Client: My target is a secretion system C-terminal sorting domain-containing protein from Ignavibacteriota: MKFYLEQNYPNPFNPSTTIEYKIPDDSFVSLIVYDILGREVKTLVNQQQKPGSYKVLMDGGSLASGTYFYRINYGNKIISRKMLLIK

My starting nanobody, numbered sequentially along its chain, is: QVQLVESGGGSVQAGGSLRLSCAASGVISRNSNMGWFRQAPGKQREFVAAIINRDGRTYYADSVKGRFTITRDNAKNTMYLQMDSLKPEDTAVYYCNAFIFDEGDEVEEYWGQGTQVTVSS

This is the structural model for those sequences.
């Protein structure tokens, strides 16, 4: 199993989307949503996790339409992907 | 691949000024944002300012509006943060960064190593 961050689905989304990722080893994992300037808007995951596949709901109901990105931190590795909220 | 190097940090008295520079090596596309974040001891990293490379729009944290100015010199591939009317609360390590949104759904993030700013009362 490799560390992998999938593109959210659906994308564009309104107001909710699912983010899936895979982690190969025990590690502290954070999954945080940012606006395009890098300001934090929501924390989705911030905990120790065992190896496996995870699906996380992103609820954008309180956010304005626009482009956002989500960043996963797994150990020292980072992947970031953009997503588009259209209300 | 992009490398970012900050410079211009130092110590000043309250009310003083400093100008930070962030030199970029490598290609920074027009579909990118550059900015500054800062981190004081015992605190989380916080947003300071950003500039949109495509059109030059700027954004500032409320705590620095009217005192800090972000600019970009495209010819030198360098971003600046002019910091005026400095307060002791501005003491932090300042990081420049770039977010690049060009490729598909991925976002590339680049961060500098930081430069210390110390403002004494």
């Amino acid at each position: 199993m490799k560390f992998y961050l999938e593109q959210n689905y659906p994308n564009p989304f309104n107001p909710s989307t699912t983010i899936e990722y895979k982690i190969p080893d025990d590690s502290f994992v954070s999954l945080i949503v940012y606006d395009i300037l890098g300001r934090e808007v929501k924390t989705l995951v911030n905990q120790q996790q065992k190896p496996g596949s995870y699906k996380v709901l992103m609820d954008g109901g309180s956010l304005a339409s626009g482009t956002y990105f989500y960043r996963i931190n797994y150990g020292n590795k980072i992947i970031s992907r953009k997503m588009l909220l259209i209300k | 691949q992009v490398q970012l190097v900050e410079s211009g940090g130092g110590s000043v008295q309250a009310g003083g000024s400093l100008r930070l520079s962030c030199a970029a090596s490598g290609v920074i596309s027009r579909n990118s944002n550059m900015g500054w974040f800062r981190q004081a001891p015992g605190k989380q990293r916080e947003f300071v300012a950003a500039i949109i490379n495509r059109d030059g729009r700027t954004y500032y944290a409320d705590s620095v509006k009217g005192r800090f100015t972000i600019t970009r010199d495209n010819a030198k591939n360098t971003m600046y943060l002019q910091m005026d009317s400095l307060k002791p609360e501005d003491t932090a390590v300042y990081y420049c960064n770039a977010f690049i949104f060009d490729e598909g759904d991925e976002v590339e993030e680049y961060w500098g190593q930081g430069t210390q700013v110390t403002v004494s009362s």

What does the site look like?

Consultant: The target offers a loop, I36 to R39, and strands carrying F69, R71 and S80 to K82. The nanobody's framework residues F37 and F47 and CDR2 residues A50 and Y59 rest against the loop, while CDR3 pairs backbone to backbone with target S80 and K82. Every structure and outcome we discuss is computed, and none is measured.

Client: Binder E109, in CDR3, forms a salt bridge with target R71 and a hydrogen bond with S80. True or false: E109T weakens binding.

Consultant: True, predicted binding is far weaker, with no reliable placement on the target. Threonine is short and uncharged, so it probably cannot replace glutamate's pairing with the arginine.

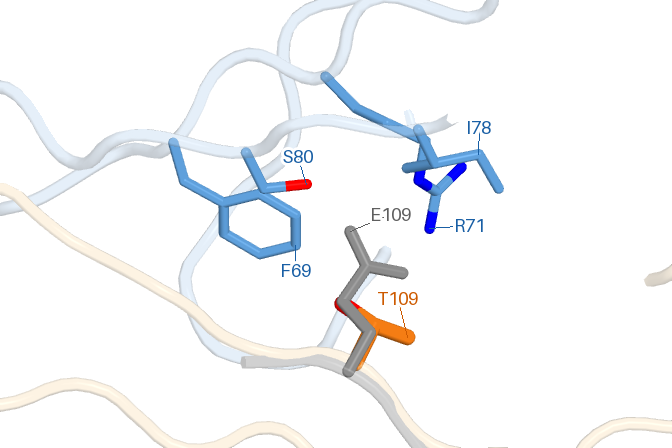
E109T is overlaid on the earlier pose near target F69, R71 and S80, with the old side chain gray, the new one orange and target residues blue. Here and below, any dashes link polar atoms that lie close in one sampled model; the discussion ignores those that don't recur across predictions.

Client: Binder R30, in CDR1, has no steady contact with the target. Should we expect R30S to improve binding?

Consultant: No, expect no meaningful change. Serine makes no lasting contact either, which likely explains it. The starting design remains the current lead.

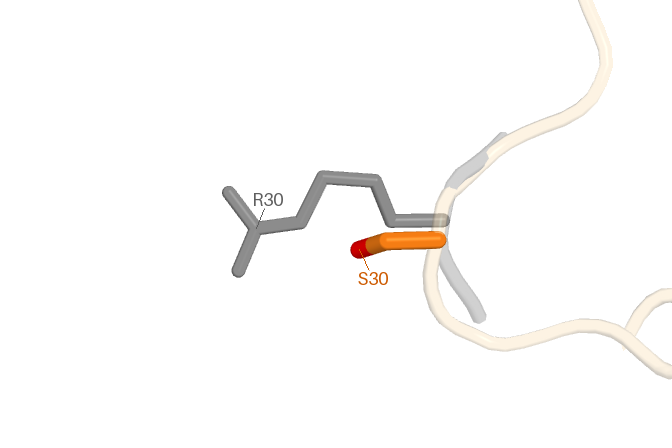
R30S is shown with no target residue close enough to draw.

Client: In CDR3, F101 touches target I36 and F69, and G104's backbone bonds to K82. Binder V107 lies against target F69 and S80 to K82, pairing backbones with S80. How does a candidate with F101Q, G104Y and V107Q compare?

Consultant: It is predicted to bind far worse, and its position is uncertain. Making two hydrophobic contacts polar could be costly, as could replacing a flexible glycine, but these effects cannot be separated.

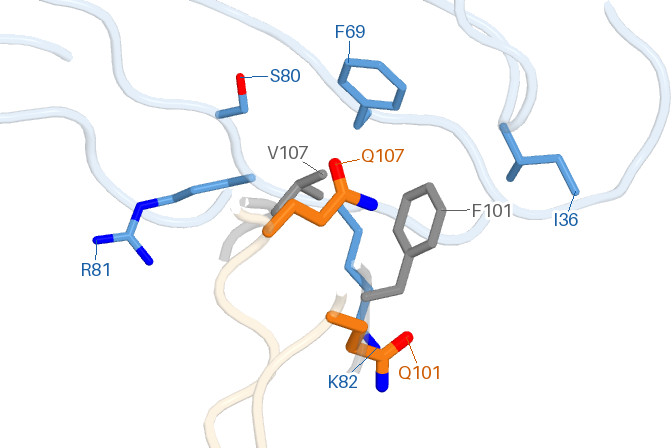
V107Q and F101Q are overlaid on the earlier pose near target I36, F69 and S80 to K82.

Client: Binder N33, in CDR1, hydrogen-bonds to the backbone of target I36. How would you characterise N33Q?

Consultant: Strongly unfavourable: predicted binding suffers, and no dependable complex emerges. Glutamine keeps the amide but adds a carbon, which suggests there is little room for extra length here.

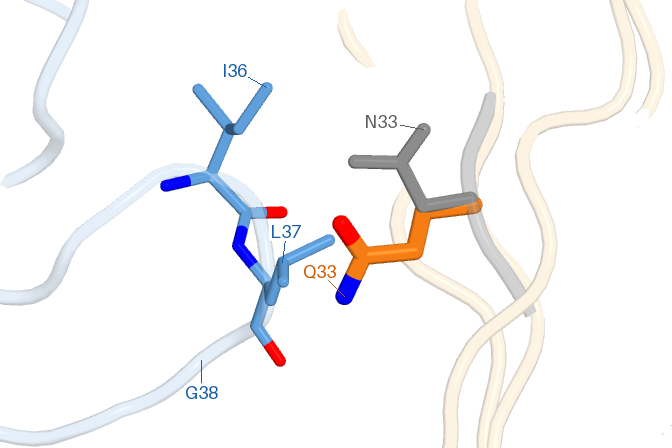
N33Q is overlaid on the earlier pose beside target I36, L37 and G38.

Client: Binder Y59 rests against target L37. Is Y59W likely to make the nanobody stickier?

Consultant: No, it is predicted to be much less sticky, with no trustworthy binding geometry. Tryptophan is hydrophobic, but its larger ring system may fit poorly beside that leucine.

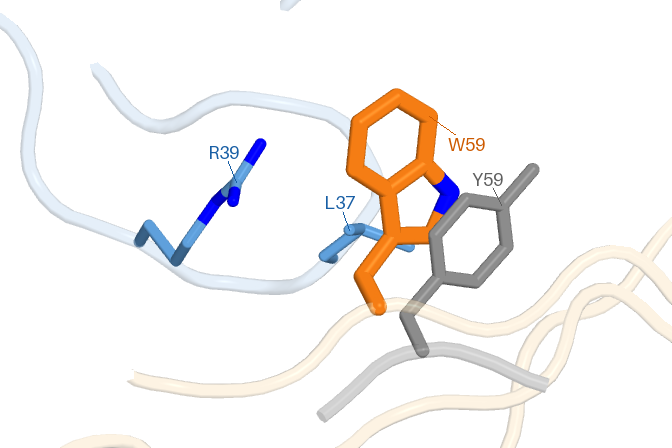
Y59W is shown with target L37 and R39.

Client: Binder F99, in CDR3, contacts target L37, G38 and F69. Does the F99I candidate outperform the current lead?

Consultant: Yes, it outperforms in predicted binding and becomes the current lead. Isoleucine keeps target L37 and F69 but lets go of G38. Elsewhere, binder F101 reaches target K82, binder D105 forms a salt bridge with target R81, and binder E109 meets target F69. The smaller, branched side chain may let the rest of CDR3 settle closer.

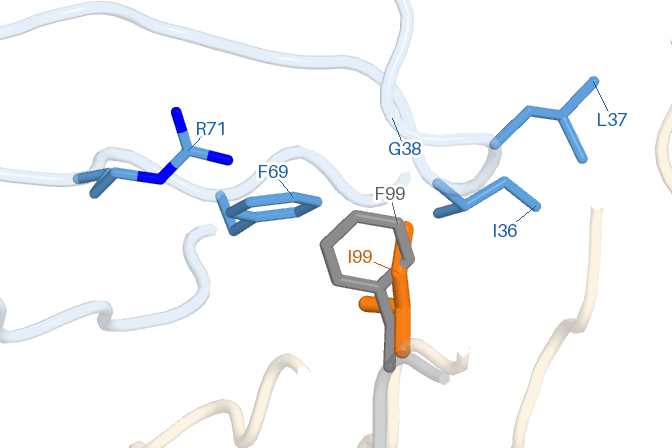
F99I is shown among target I36, L37, G38, F69 and R71.

Client: Binder N33 bonds to target I36, binder F101 touches I36, F69 and K82, and CDR3's E103 only grazes K82. True or false: N33Q, F101I and E103N together weaken binding.

Consultant: True, modelled binding is far weaker, with no convincing placement. N33Q is damaging alone in the starting design and may be enough to explain this, so we learn little about the other mutations.

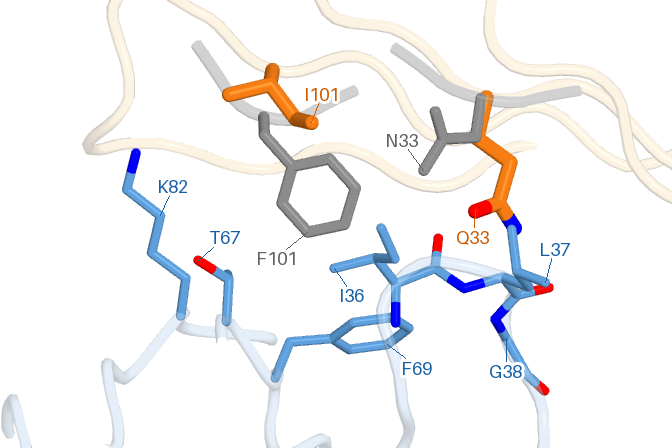
F101I and N33Q are overlaid on the earlier pose near target I36, L37, F69 and K82.

Client: Binder Y59 touches target L37, binder I99 touches L37 and F69, and binder G104's backbone bonds to K82. Should we expect improvement from Y59M, I99Y and G104Y?

Consultant: No, expect a steep decline, with the binding geometry unresolved. Tyrosine returns bulk to position 99, where isoleucine does better than phenylalanine, though either accompanying mutation could also hurt.

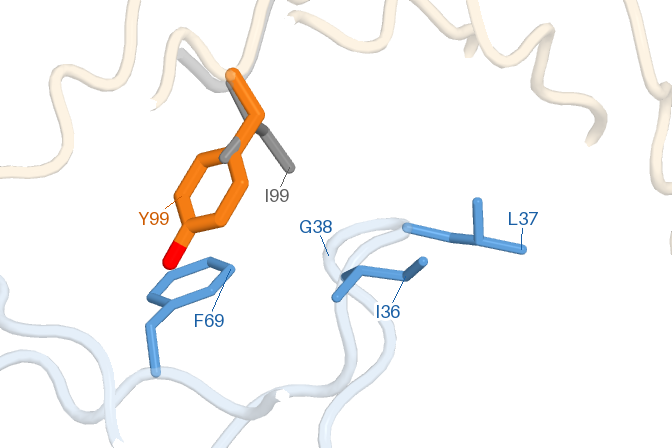
I99Y is overlaid on the earlier pose near target I36, L37, G38 and F69.

Client: Binder Y59 meets target L37, and binder F101 meets I36, F69 and K82. Binder E109 engages target F69, R71 and S80. Following Y59E, F101Y and E109K, how does binding compare with the current lead?

Consultant: It is predicted to be far worse, and no reliable arrangement is found. Lysine would face the positive target R71, and glutamate would put a charge against hydrophobic L37. Both are plausible causes, but neither is isolated.

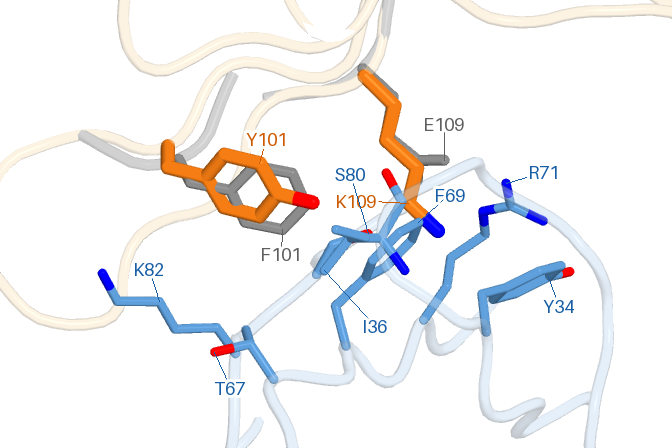
F101Y and E109K are overlaid on the earlier pose near target I36, F69, R71, S80 and K82.

Client: Binder N33 bonds to target I36's backbone. In CDR3, D102's backbone bonds to target K82, while D105 touches target Q7, forms a salt bridge with R81 and pairs backbones with K82. What is the effect of N33T, D102E and D105G?

Consultant: Favourable: predicted binding improves, making this the current lead. Binder T33 keeps the hydrogen bond and adds packing against target I36 and L37. Binder G105 retains only the backbone pairing, and E102 has no steady contact. Binder G104's backbone bond moves from target K82 to R81, and binder I99 loses target L37. Threonine's packing or glycine's flexibility may outweigh the lost salt bridge, but no single mutation can take the credit.

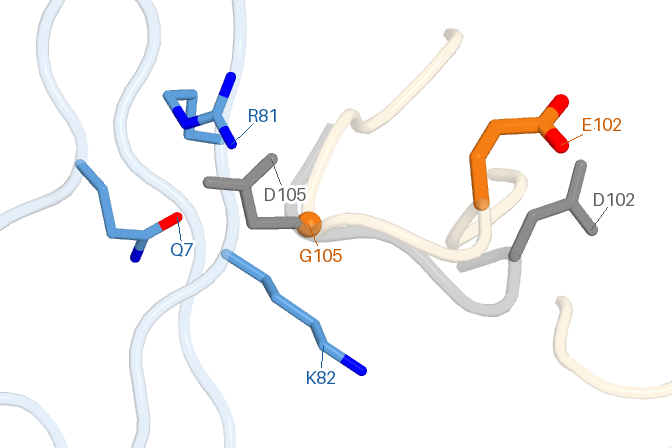
D105G and D102E are shown with target Q7, R81 and K82.

Client: S29 in CDR1 and N53 in CDR2 make no lasting target contact, while binder G104's backbone bonds to target R81. Are S29P, N53V and G104S likely to make the nanobody stickier?

Consultant: Yes, it is predicted to be stickier, and all three carry forward into the current lead. Binder P29 and V53 still lack steady contacts, S104 only brushes target R81, and binder E102 gains a backbone bond to target K82. The contacts do not readily explain the gain; a change in loop shape or stiffness might.

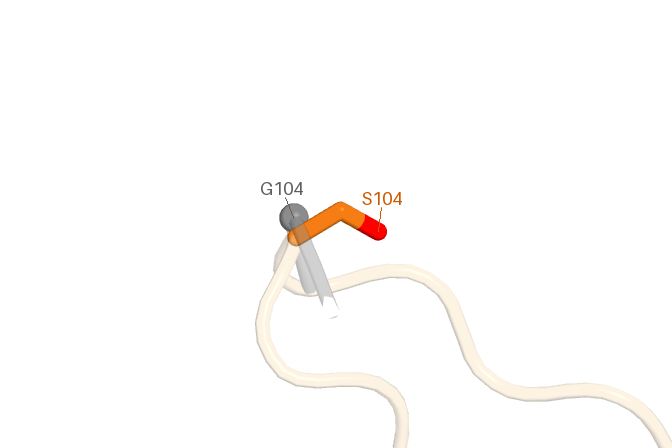
G104S is shown with no target residue near enough to draw.

Client: Binder T33 bonds to target I36's backbone and nestles against I36 and L37. Does the T33V candidate outperform the current lead?

Consultant: No, their predicted binding is alike, so threonine stays. Valine loses the hydrogen bond and keeps only the contact with target L37. Since the two side chains have similar shapes, a compact fit may matter more here than the bond.

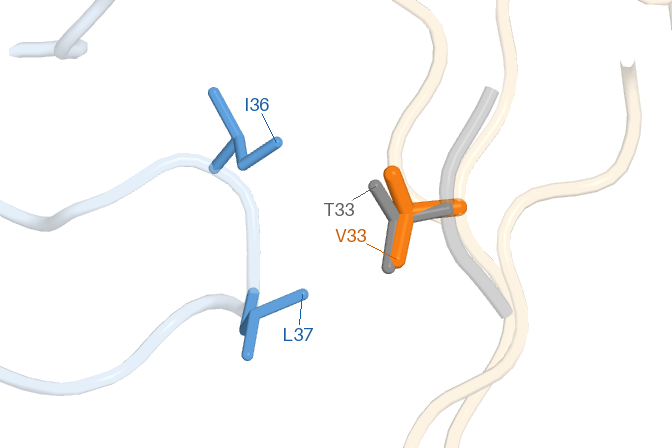
T33V is shown beside target I36 and L37.

Client: Binder T33 and Y59 both touch target L37, with T33 also holding I36. Binder F101 now contacts target I36, T67, F69 and K82. True or false: T33F, Y59F and F101Q weaken binding.

Consultant: True, computed binding is far weaker, leaving no credible pose. Phenylalanine may crowd position 33, and glutamine gives up a well-connected aromatic ring. The effect of losing binder Y59's hydroxyl cannot be judged separately.

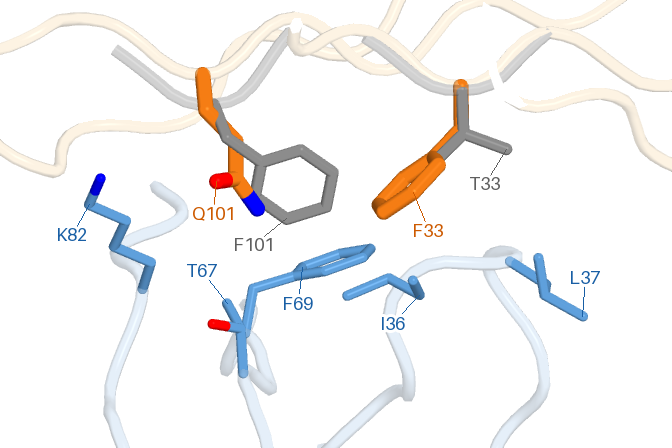
F101Q and T33F are overlaid on the earlier pose near target I36, L37, T67, F69 and K82.

Client: Binder T33 holds target I36 and L37, binder I99 touches F69, and binder E102's backbone bonds to K82. Should we expect improvement from T33V, I99L and E102R?

Consultant: No, expect a large decline, without a dependable placement. T33V is tolerated alone, so suspicion falls on the others or on the combination. Leucine branches differently from isoleucine, and arginine brings positive charge near target R81 and K82.

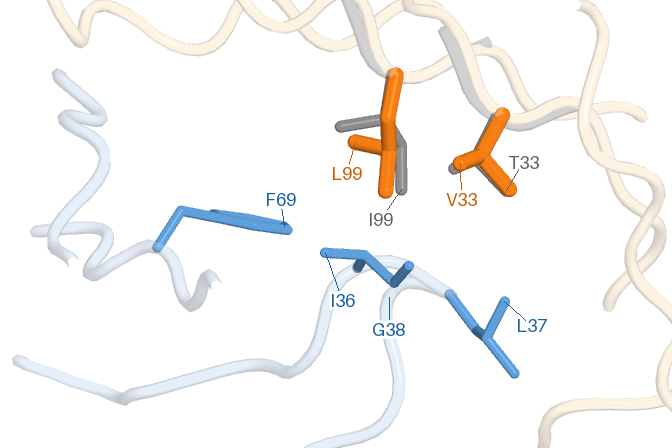
I99L and T33V are overlaid on the earlier pose near target I36, L37, G38 and F69.

Client: I52, in CDR2, lightly brushes target I36 and L37, which binder T33 also contacts, and binder I99 meets target F69. Following T33V, I52R and I99F, how does the candidate compare?

Consultant: Its predicted binding is far worse than the current lead's, and its orientation is unclear. I99F undoes an earlier gain, but the starting design accommodates that phenylalanine. A long, charged arginine beside the target's hydrophobic loop residues may therefore contribute.

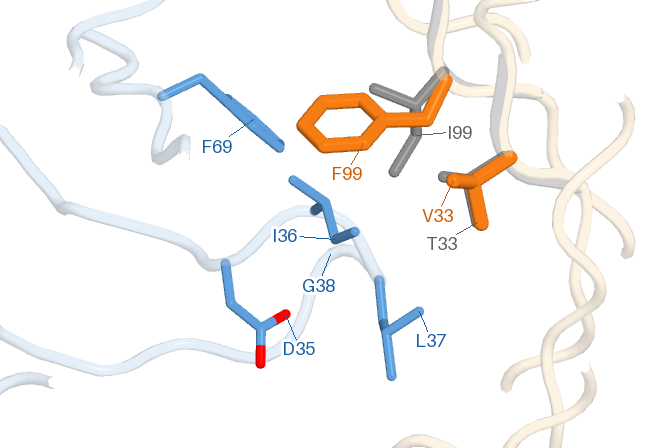
I99F and T33V are overlaid on the earlier pose near target D35 to G38 and F69.

Client: Binder T33 sits against target I36 and L37, while binder E102 and G105 both bond to target K82 through their backbones. How would you characterise T33N, E102D and G105D?

Consultant: Unfavourable: predicted binding suffers, and the current lead stands. Binder N33 keeps its hydrogen bond but loses the packing. Both backbone bonds to target K82 persist, binder S104 adds another, and binder D105 regains target Q7 and the R81 salt bridge. This reversal supports the earlier trio as a group and suggests that extra polar contacts need not help, perhaps because water competes for them.

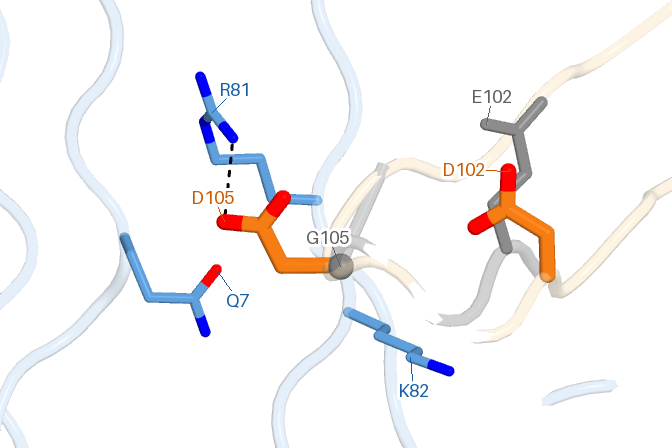
G105D and E102D are shown with target Q7, R81 and K82.

Client: Binder I99 touches target F69, binder S104 grazes R81, and binder G105 pairs backbones with K82. Are I99V, S104K and G105P likely to make the nanobody stickier?

Consultant: No, it is predicted to be less sticky. Binder V99 and P105 preserve their predecessors' contacts, K104 only skims target K82, and binder E106 gains a salt bridge with target R81. The contacts alone do not explain the decline. Valine may fill less space, lysine may be repelled, or proline may strain the loop.

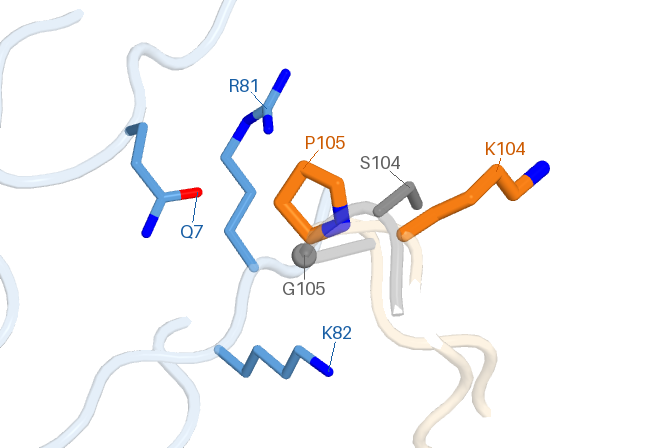
G105P and S104K are shown with target Q7, R81 and K82.

Client: Which design comes out best overall?

Consultant: The one carrying S29P, N33T, N53V, F99I, D102E, G104S and D105G. It is predicted to bind far better than the start, with a confidently modelled interface.

Its sequence is: QVQLVESGGGSVQAGGSLRLSCAASGVIPRNSTMGWFRQAPGKQREFVAAIIVRDGRTYYADSVKGRFTITRDNAKNTMYLQMDSLKPEDTAVYYCNAIIFEESGEVEEYWGQGTQVTVSS

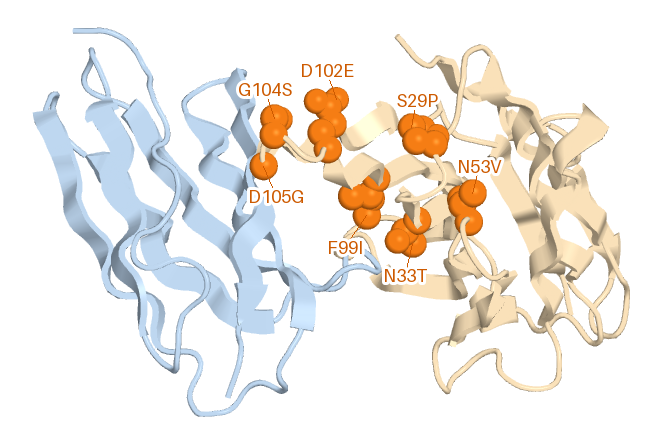
The whole final complex shows the target in pale blue, the binder in pale orange and side chains that differ from the start as orange spheres.

Client: What does this target want from a binder?

Consultant: The predictions favour a snug, largely hydrophobic cover over target I36, L37 and F69. On the binder, that means compact threonine or valine at 33, isoleucine over phenylalanine at 99, and tyrosine over tryptophan at 59. Binder F37, F47, A50, F101 and V107 complete the packing, although none is varied alone.

They also favour binder glutamate at 109, facing target R71 and S80, and a CDR3 whose positions 105 and 107 pair backbones with target K82 and S80. Glycine at 105 does well alongside binder T33 and E102, even without a salt bridge.

They argue against longer side chains at 33, extra bulk at 59 or 99, and losing the acid at 109. More tentatively, since the evidence comes from combined mutations, they disfavour polar replacements at 101 and 107, charges beside target L37, and positive residues near target R71, R81 and K82.